The target is a DUF1795 domain-containing protein from Enterobacteriaceae.

Target sequence: MKINLSLCLILAALPFSSSFAQVQSVTPSEVTDKTATQYKTVQVLDGKASIALPAGFEKMSAQQITTRYATANPQPKEVWYIDTGKSVVSLAFSMPYPGKTLIDEHVPKLAAMVEKQMAAQKPVLTTKKVNGHTVSRLESAGKDVSGDGTTVHSIIQLSSFEDQLLMTTFHVSSQLKDKYYPVGEAALNSLKY

Starting minibinder sequence: SLEELKRELRELYEEVDEESLASYYIGFALYLIEELGDDFDEVHEEIVDDVFEEAREERERRR

Here is the predicted structure of the unmutated complex.
Amino acid sequence: MKINLSLCLILAALPFSSSFAQVQSVTPSEVTDKTATQYKTVQVLDGKASIALPAGFEKMSAQQITTRYATANPQPKEVWYIDTGKSVVSLAFSMPYPGKTLIDEHVPKLAAMVEKQMAAQKPVLTTKKVNGHTVSRLESAGKDVSGDGTTVHSIIQLSSFEDQLLMTTFHVSSQLKDKYYPVGEAALNSLKY
Amino acid sequence: SLEELKRELRELYEEVDEESLASYYIGFALYLIEELGDDFDEVHEEIVDDVFEEAREERERRR
Repeated sequence: MKINLSLCLILAALPFSSSFAQVQSVTPSEVTDKTATQYKTVQVLDGKASIALPAGFEKMSAQQITTRYATANPQPKEVWYIDTGKSVVSLAFSMPYPGKTLIDEHVPKLAAMVEKQMAAQKPVLTTKKVNGHTVSRLESAGKDVSGDGTTVHSIIQLSSFEDQLLMTTFHVSSQLKDKYYPVGEAALNSLKY
Repeated sequence: SLEELKRELRELYEEVDEESLASYYIGFALYLIEELGDDFDEVHEEIVDDVFEEAREERERRR
């Protein structure tokens, strides 16, 4: 029997929902301005990595991760997000399952297996170097698993971090895609460790 | 049974090399078995067959 569509649903649900995201402040984010002060480098993953994010991104609390990712297994280790009301703009760091030593040359092959599992989502797989690491990205769009069926665009980046699989995933609601998709790409391109 | 299948996958995991891509294929299969639970059926059997085949092919390339 062939691997089927139910595997894609599992992967789509795993680290990437913000189903109870609640707006307490309404701060629209500026995008497209190229001023030098737009992006700041922040420490992530207990200071073992860094990533550049523009103003407006906040680190999600452990309680918020527990609540917003209640159906994910495992839940992401760390999430940064912009609180835009009912829309999603988030960057999540997850280690979905353990393995032995993951070397960089195997990342694209592992991503190709994930691509086959996600076939129903019709992902686009690309591979590139990011700060000395081989990374693979799976770009797709789908319905928000935990929400009202709003379309969400995703970039799932696979890489080796401390010899294990790291998934760094950017999500953006389609209403904000034109504004924030380049921000997500820039953040992923800035990942350093 | 699912428990026997998980045991076979864990045994295969111990046989593959430290830098083996197959270890991540096995990890994926184990992850899916845990997530599907009682929904395991012919989908899981095919996934396991694919994982065993990839592990065998990797070992043959190294020989």

Every structure and effect described here comes from a computational prediction, not from a measurement.

The first design is Y13R/Y25Q. In the starting binder, Y13 in helix 1 lies against the target's G99 and K100 and hydrogen bonds with K100, while Y25 in helix 2 rests on the target's L110 and M113. In this binder, Y13R/Y25Q is predicted to reduce binding. R13 only grazes the target's Y97, and Q25 keeps M113 but lets go of L110. The binder also shifts, and its loop residues V16 and E18 lose their backbone hydrogen bonds to the target's K100 and T101. Flexible polar side chains probably replace these rings poorly, though the blame can't be divided between the mutations. The starting design remains the incumbent.

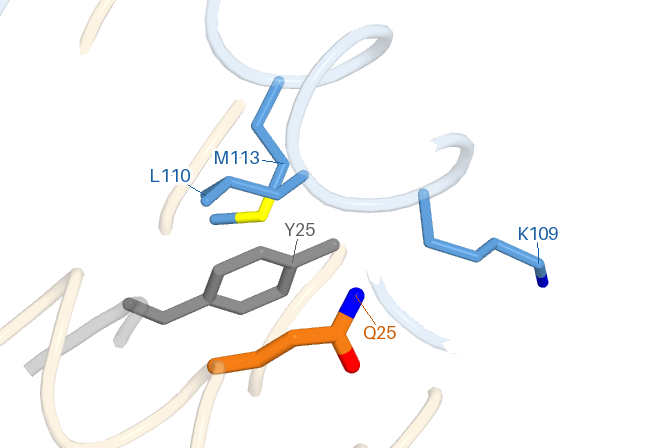
Y25Q, with the old side chain in gray, the new one in orange, and the target's K109, L110 and M113 in blue. Here and below, any dashes link polar atoms that lie close in one sampled model; the text follows the consensus of the predictions, so the two can differ.

Next comes D17W/V43L. D17, in the loop between the binder's first two helices, brushes the target's K100, and V43 in helix 3 has no consistent partner on the target. In the D17W/V43L variant, the binder's predicted hold on the target is much weaker. The complex can't be modelled reliably, so there are no new contacts to read. A bulky tryptophan might disturb the loop, or leucine might fit badly in helix 3, but the old contacts explain little.

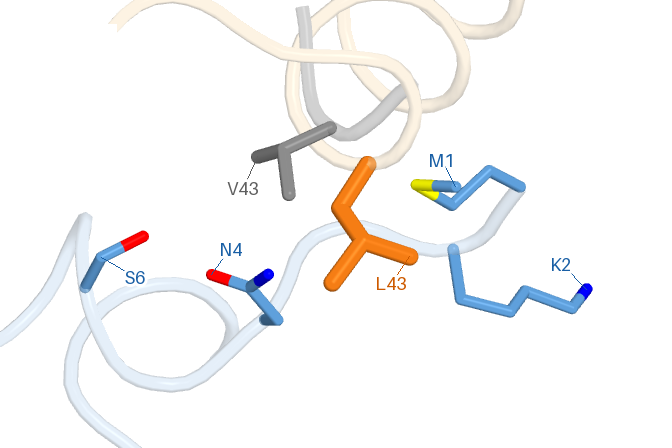
V43L, with the variant laid onto the earlier design's pose and the target's M1, K2, N4 and S6 drawn.

E19H/F28Y changes a loop glutamate that sits against the target's T101 and I103, along with a helix 2 phenylalanine that meets the target's Y97 and Q117. When the pair is introduced into the incumbent, computed binding declines. H19 keeps T101 but loses I103. Y28 retains its old partners and adds the target's L5, M113 and V114, and the binder's Y24 picks up T101. Touching more of the target is evidently no guarantee of a better design. The cost could lie in losing I103 or in putting a hydroxyl among largely hydrophobic neighbors.

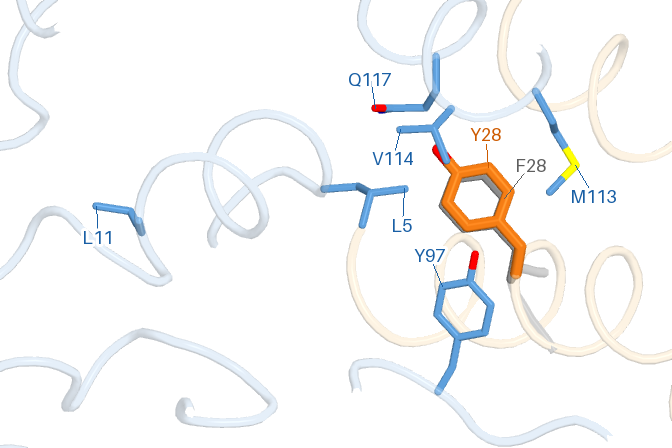
F28Y among the target's L5, L11, Y97, M113, V114 and Q117.

E46W replaces a helix 3 glutamate that makes no lasting contact with the target. One would expect this variant, compared with the incumbent, to bind far more weakly. No trustworthy arrangement of the two chains emerges, and the contacts don't say why. One possibility is that a large aromatic side chain in place of a charged one upsets helix 3 or the way it approaches the target.

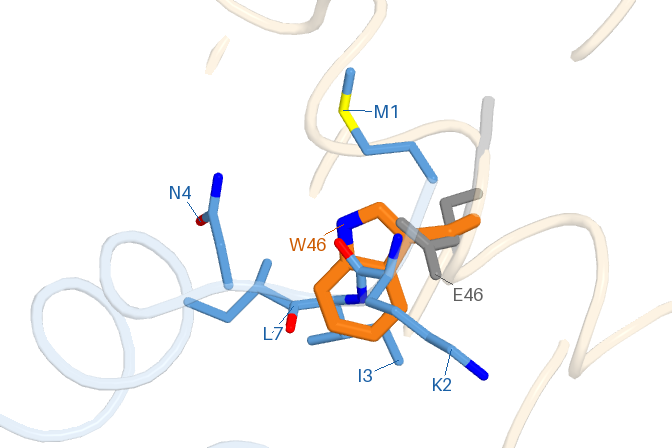
E46W, superimposed on the earlier design's pose, with the target's M1, K2, I3, N4 and L7.

Y25R/L32F makes two changes in helix 2. Y25 covers the target's L110 and M113, whereas L32 doesn't steadily engage the target. In the model, these mutations sharply reduce binding, and the binder is left without a well-defined placement. Both arginine here and glutamine earlier take an aromatic ring off a hydrophobic patch, which suggests that position 25 benefits from the ring. Each came with a second mutation, however, so that remains an inference.

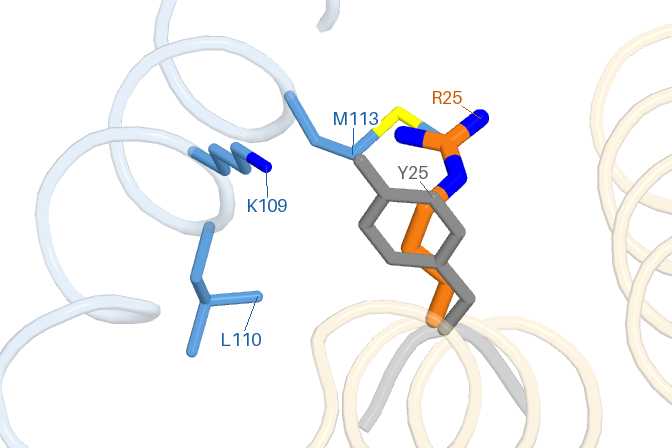
Y25R, overlaid on the earlier design's pose, beside the target's K109, L110 and M113.

In S20L/V43H, the loop serine being replaced lightly touches the target's T101 and H106, and V43 again starts without a regular partner. The variant's modelled hold on the target is weaker. H43 forms a hydrogen bond to the backbone of the target's K116, but L20 finds nothing steady to touch and the binder moves. Its E18 comes to rest on the target's K100 and loses the side-chain hydrogen bond to T101, while its E19 leaves T101 and I103. The new bond seems not to pay for the disturbed loop, whichever mutation causes the movement.

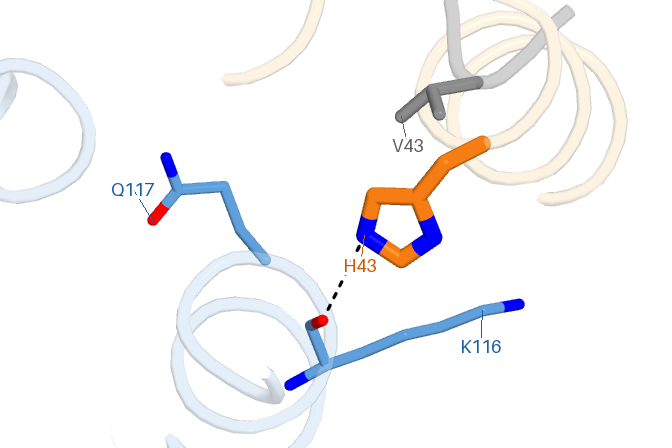
V43H with the target's K116 and Q117, the old binder laid onto the new pose.

G27A adds a single methyl group to helix 2, at a glycine that just skims the target's Y97 and P98. When it goes into the incumbent, predicted binding declines steeply, and no dependable docking is found. Alanine usually suits a helix better than glycine does, so the likelier problem is space. The helix may need to pass very close to this target loop, where even a small side chain could alter its seating.

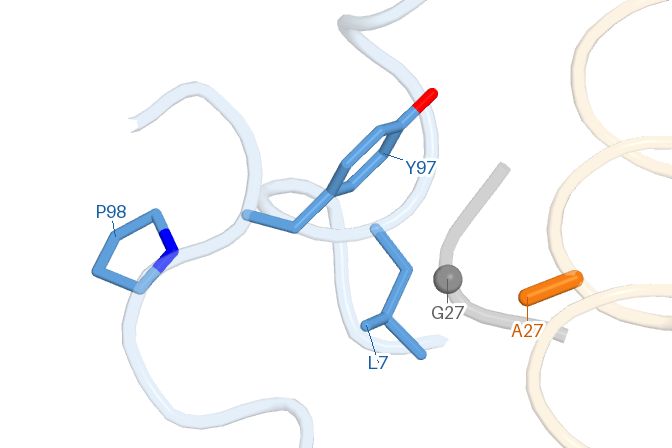
G27A next to the target's L7, Y97 and P98.

S20H changes only the loop serine, with its faint contacts to the target's T101 and H106. One would expect this design to bind much more weakly than the incumbent. Its position on the target is too uncertain to assign contacts. Together with the design containing S20L, it hints that position 20 needs to stay small. Serine just ahead of a helix often caps it, and that could be its job here, although the target contacts can't establish this.

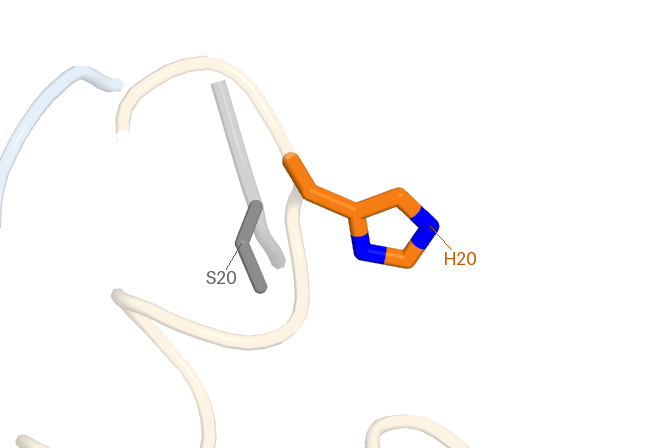
S20H, with no target residue close enough to be drawn.

E35V alters a helix 2 glutamate that both hydrogen bonds to the target's N73 and leans against it. In this binder, E35V is predicted to boost binding. Valine gives up the hydrogen bond but stays against N73, and the backbone of the binder's Y24 gains a hydrogen bond to the target's Y97. A hydrogen bond from a flexible, charged side chain can be worth little because water competes for it, and a compact nonpolar residue may let the helix settle better. E35V is carried forward as the new incumbent.

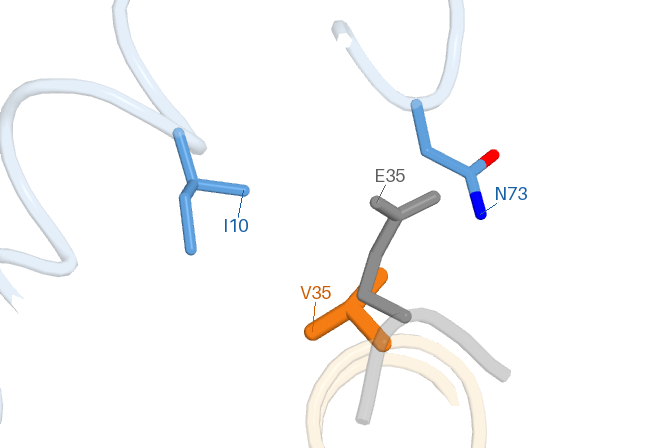
E35V alongside the target's I10 and N73.

D50R reverses the charge of a helix 3 aspartate that forms a salt bridge with the target's K116. In the D50R variant, the binder's computed grip is weaker. R50 makes no persistent contact with the target. The simplest reading is that the attraction to the lysine is useful, and that a positive side chain both removes it and risks repulsion.

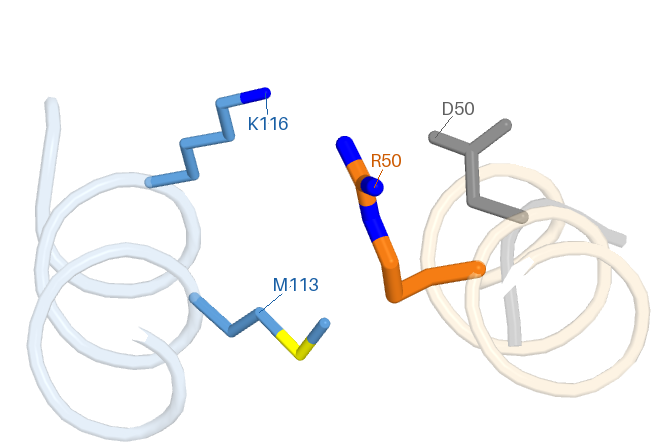
D50R with the target's M113 and K116.

D39W puts tryptophan in helix 3, where the aspartate has only a glancing contact with the target's I3. When it is introduced into the incumbent, modelled binding falls off sharply. The prediction no longer settles on a credible complex. A large hydrophobic group near an isoleucine might look attractive, but the ring may be too bulky for this spot. The faint original contact doesn't account for so large a loss.

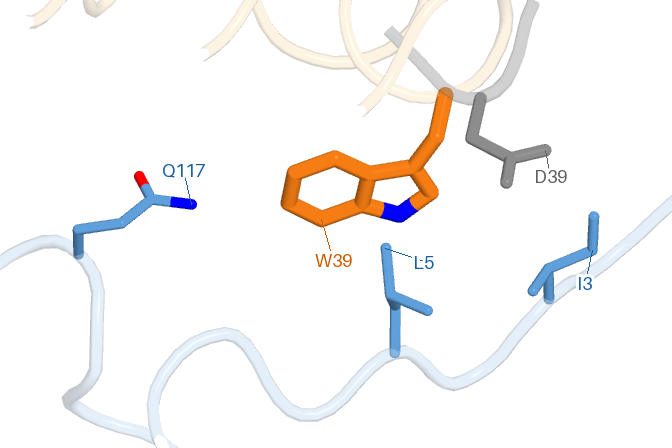
D39W, placed on the earlier design's pose, near the target's I3, L5 and Q117.

E18D shortens a binder loop residue by one methylene while keeping its charge. E18 pairs backbone to backbone with the target's T101, and also lies against that threonine and hydrogen bonds to it through its side chain. One would expect the E18D variant to bind less tightly than the incumbent. D18 still bonds to T101 through its backbone, but the side-chain hydrogen bond and the packing are gone. Reach appears to matter here, since the same charge on a shorter arm doesn't do the same work.

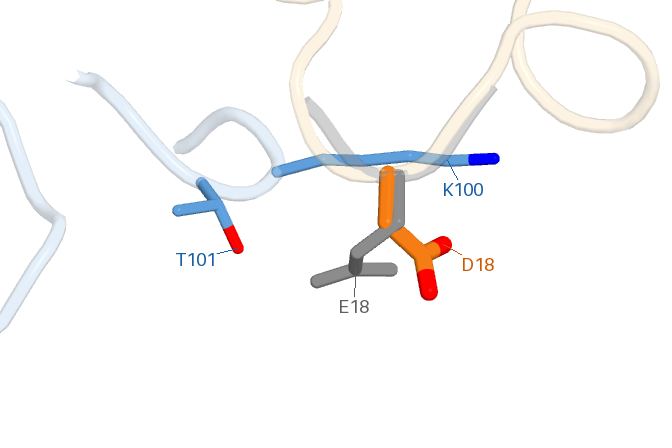
E18D beside the target's K100 and T101.

L21N swaps in a polar side chain of similar size for a helix 2 leucine nestled against H106, K109 and L110 on a target helix. This mutation greatly reduces predicted binding. N21 is left just grazing H106, and the binder slides. Its Y13 loses G99 on the target and trades its backbone-mediated bonds with K100 for a side-chain one. Its Y24 and Y25 pick up the target's T101 and K109, respectively, without making up the difference. The leucine probably serves as a hydrophobic anchor that keeps the surrounding contacts in register.

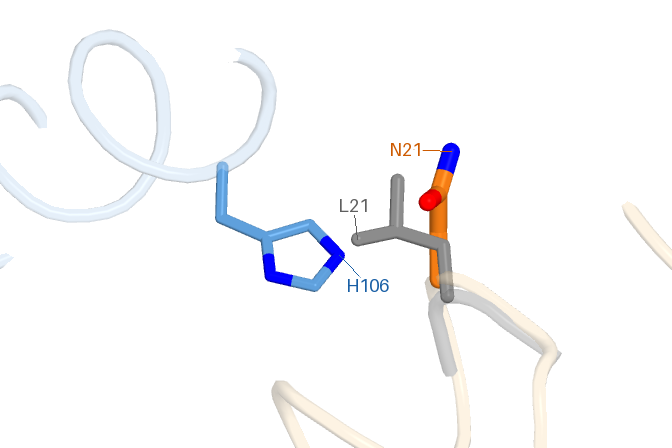
L21N and the target's H106, with the old binder superimposed on the new pose.

H44R/D50E changes two helix 3 residues. H44 hydrogen bonds to the target's Q117, and D50 makes the salt bridge to the target's K116. In this variant, the binder's predicted hold is much stronger. E50 keeps the salt bridge, while R44 has no stable target contact. Elsewhere, the binder's Y13 and Y25 gain hydrogen bonds to the backbones of the target's G99 and K109, respectively, and its E42 now meets the target's I3. E18 stops packing against T101 but stays hydrogen bonded to it.

The longer acid may hold the lysine while giving the helices room to seat better, or replacing the histidine may release an awkward constraint. Neither mutation is tested alone, so the credit belongs to the pair. Both join E35V in the incumbent.

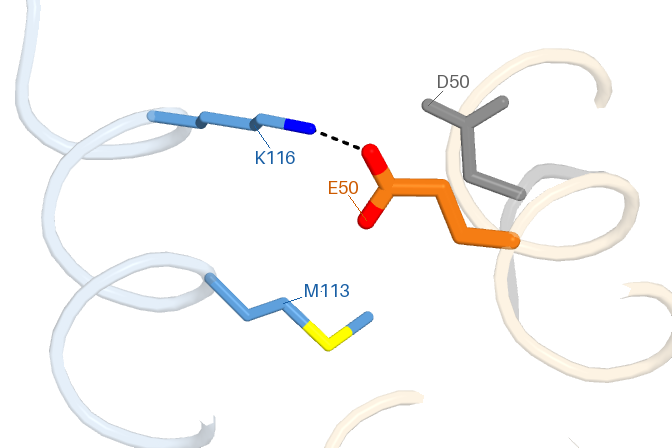
D50E with the target's M113 and K116.

E18D/G27A combines two mutations seen earlier, now on this updated background. E18 hydrogen bonds to the target's T101 through both backbone and side chain, and G27 lies just within reach of the target's Y97 and P98. When the two are introduced into the incumbent, computed binding declines greatly. D18 keeps only the backbone pairing, and A27 presses against Y97. The binder's Y13 loses its bond to the target's G99, and its E42 comes away from I3. Each mutation was unfavorable alone, so both plausibly contribute, and the alanine's contact may reflect crowding more than a good fit.

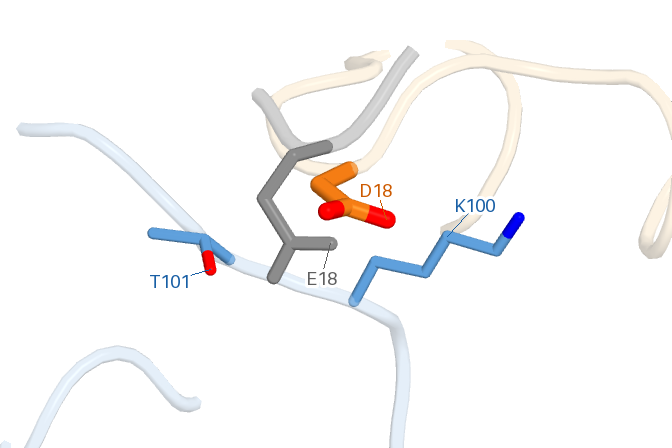
E18D shown with the target's K100 and T101.

The best design overall is E35V/H44R/D50E, which has a confidently modelled interface and is predicted to bind far better than the starting binder.

Final sequence: SLEELKRELRELYEEVDEESLASYYIGFALYLIEVLGDDFDEVREEIVDEVFEEAREERERRR

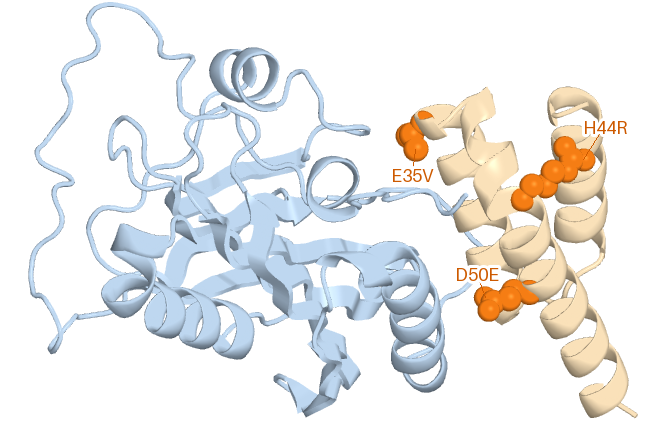
The whole final complex, with the target in pale blue, the binder in pale orange, and the side chains changed by E35V/H44R/D50E as orange spheres.

For this target, the predictions favor a binder that hydrogen bonds to the loop from G99 to T101 and covers the neighboring helix with hydrophobic side chains. The binder's Y13, V16, E18, S23 and Y24 hold that loop, largely through bonds involving backbone atoms, and position 18 does better with glutamate's length. Y24 also reaches the target's L102, L110 and the stretch from D163 to L165, though it was never mutated. Against the target's helix, the favored set is leucine at binder position 21, tyrosine at 25 and phenylalanine at 28, with the cleanest evidence for the leucine. Further along the binder, the predictions prefer a compact valine at 35, by the target's I10 and N73, and an acid at 50 for the target's K116, best as glutamate together with R44.

They disfavor a side chain on the binder's G27, larger residues at S20, a polar asparagine at 21, a positive charge at 50, and tryptophan at 39 or 46. Several of these positions hardly touch the target in the starting model, so a lack of contacts shouldn't be taken as room for extra bulk.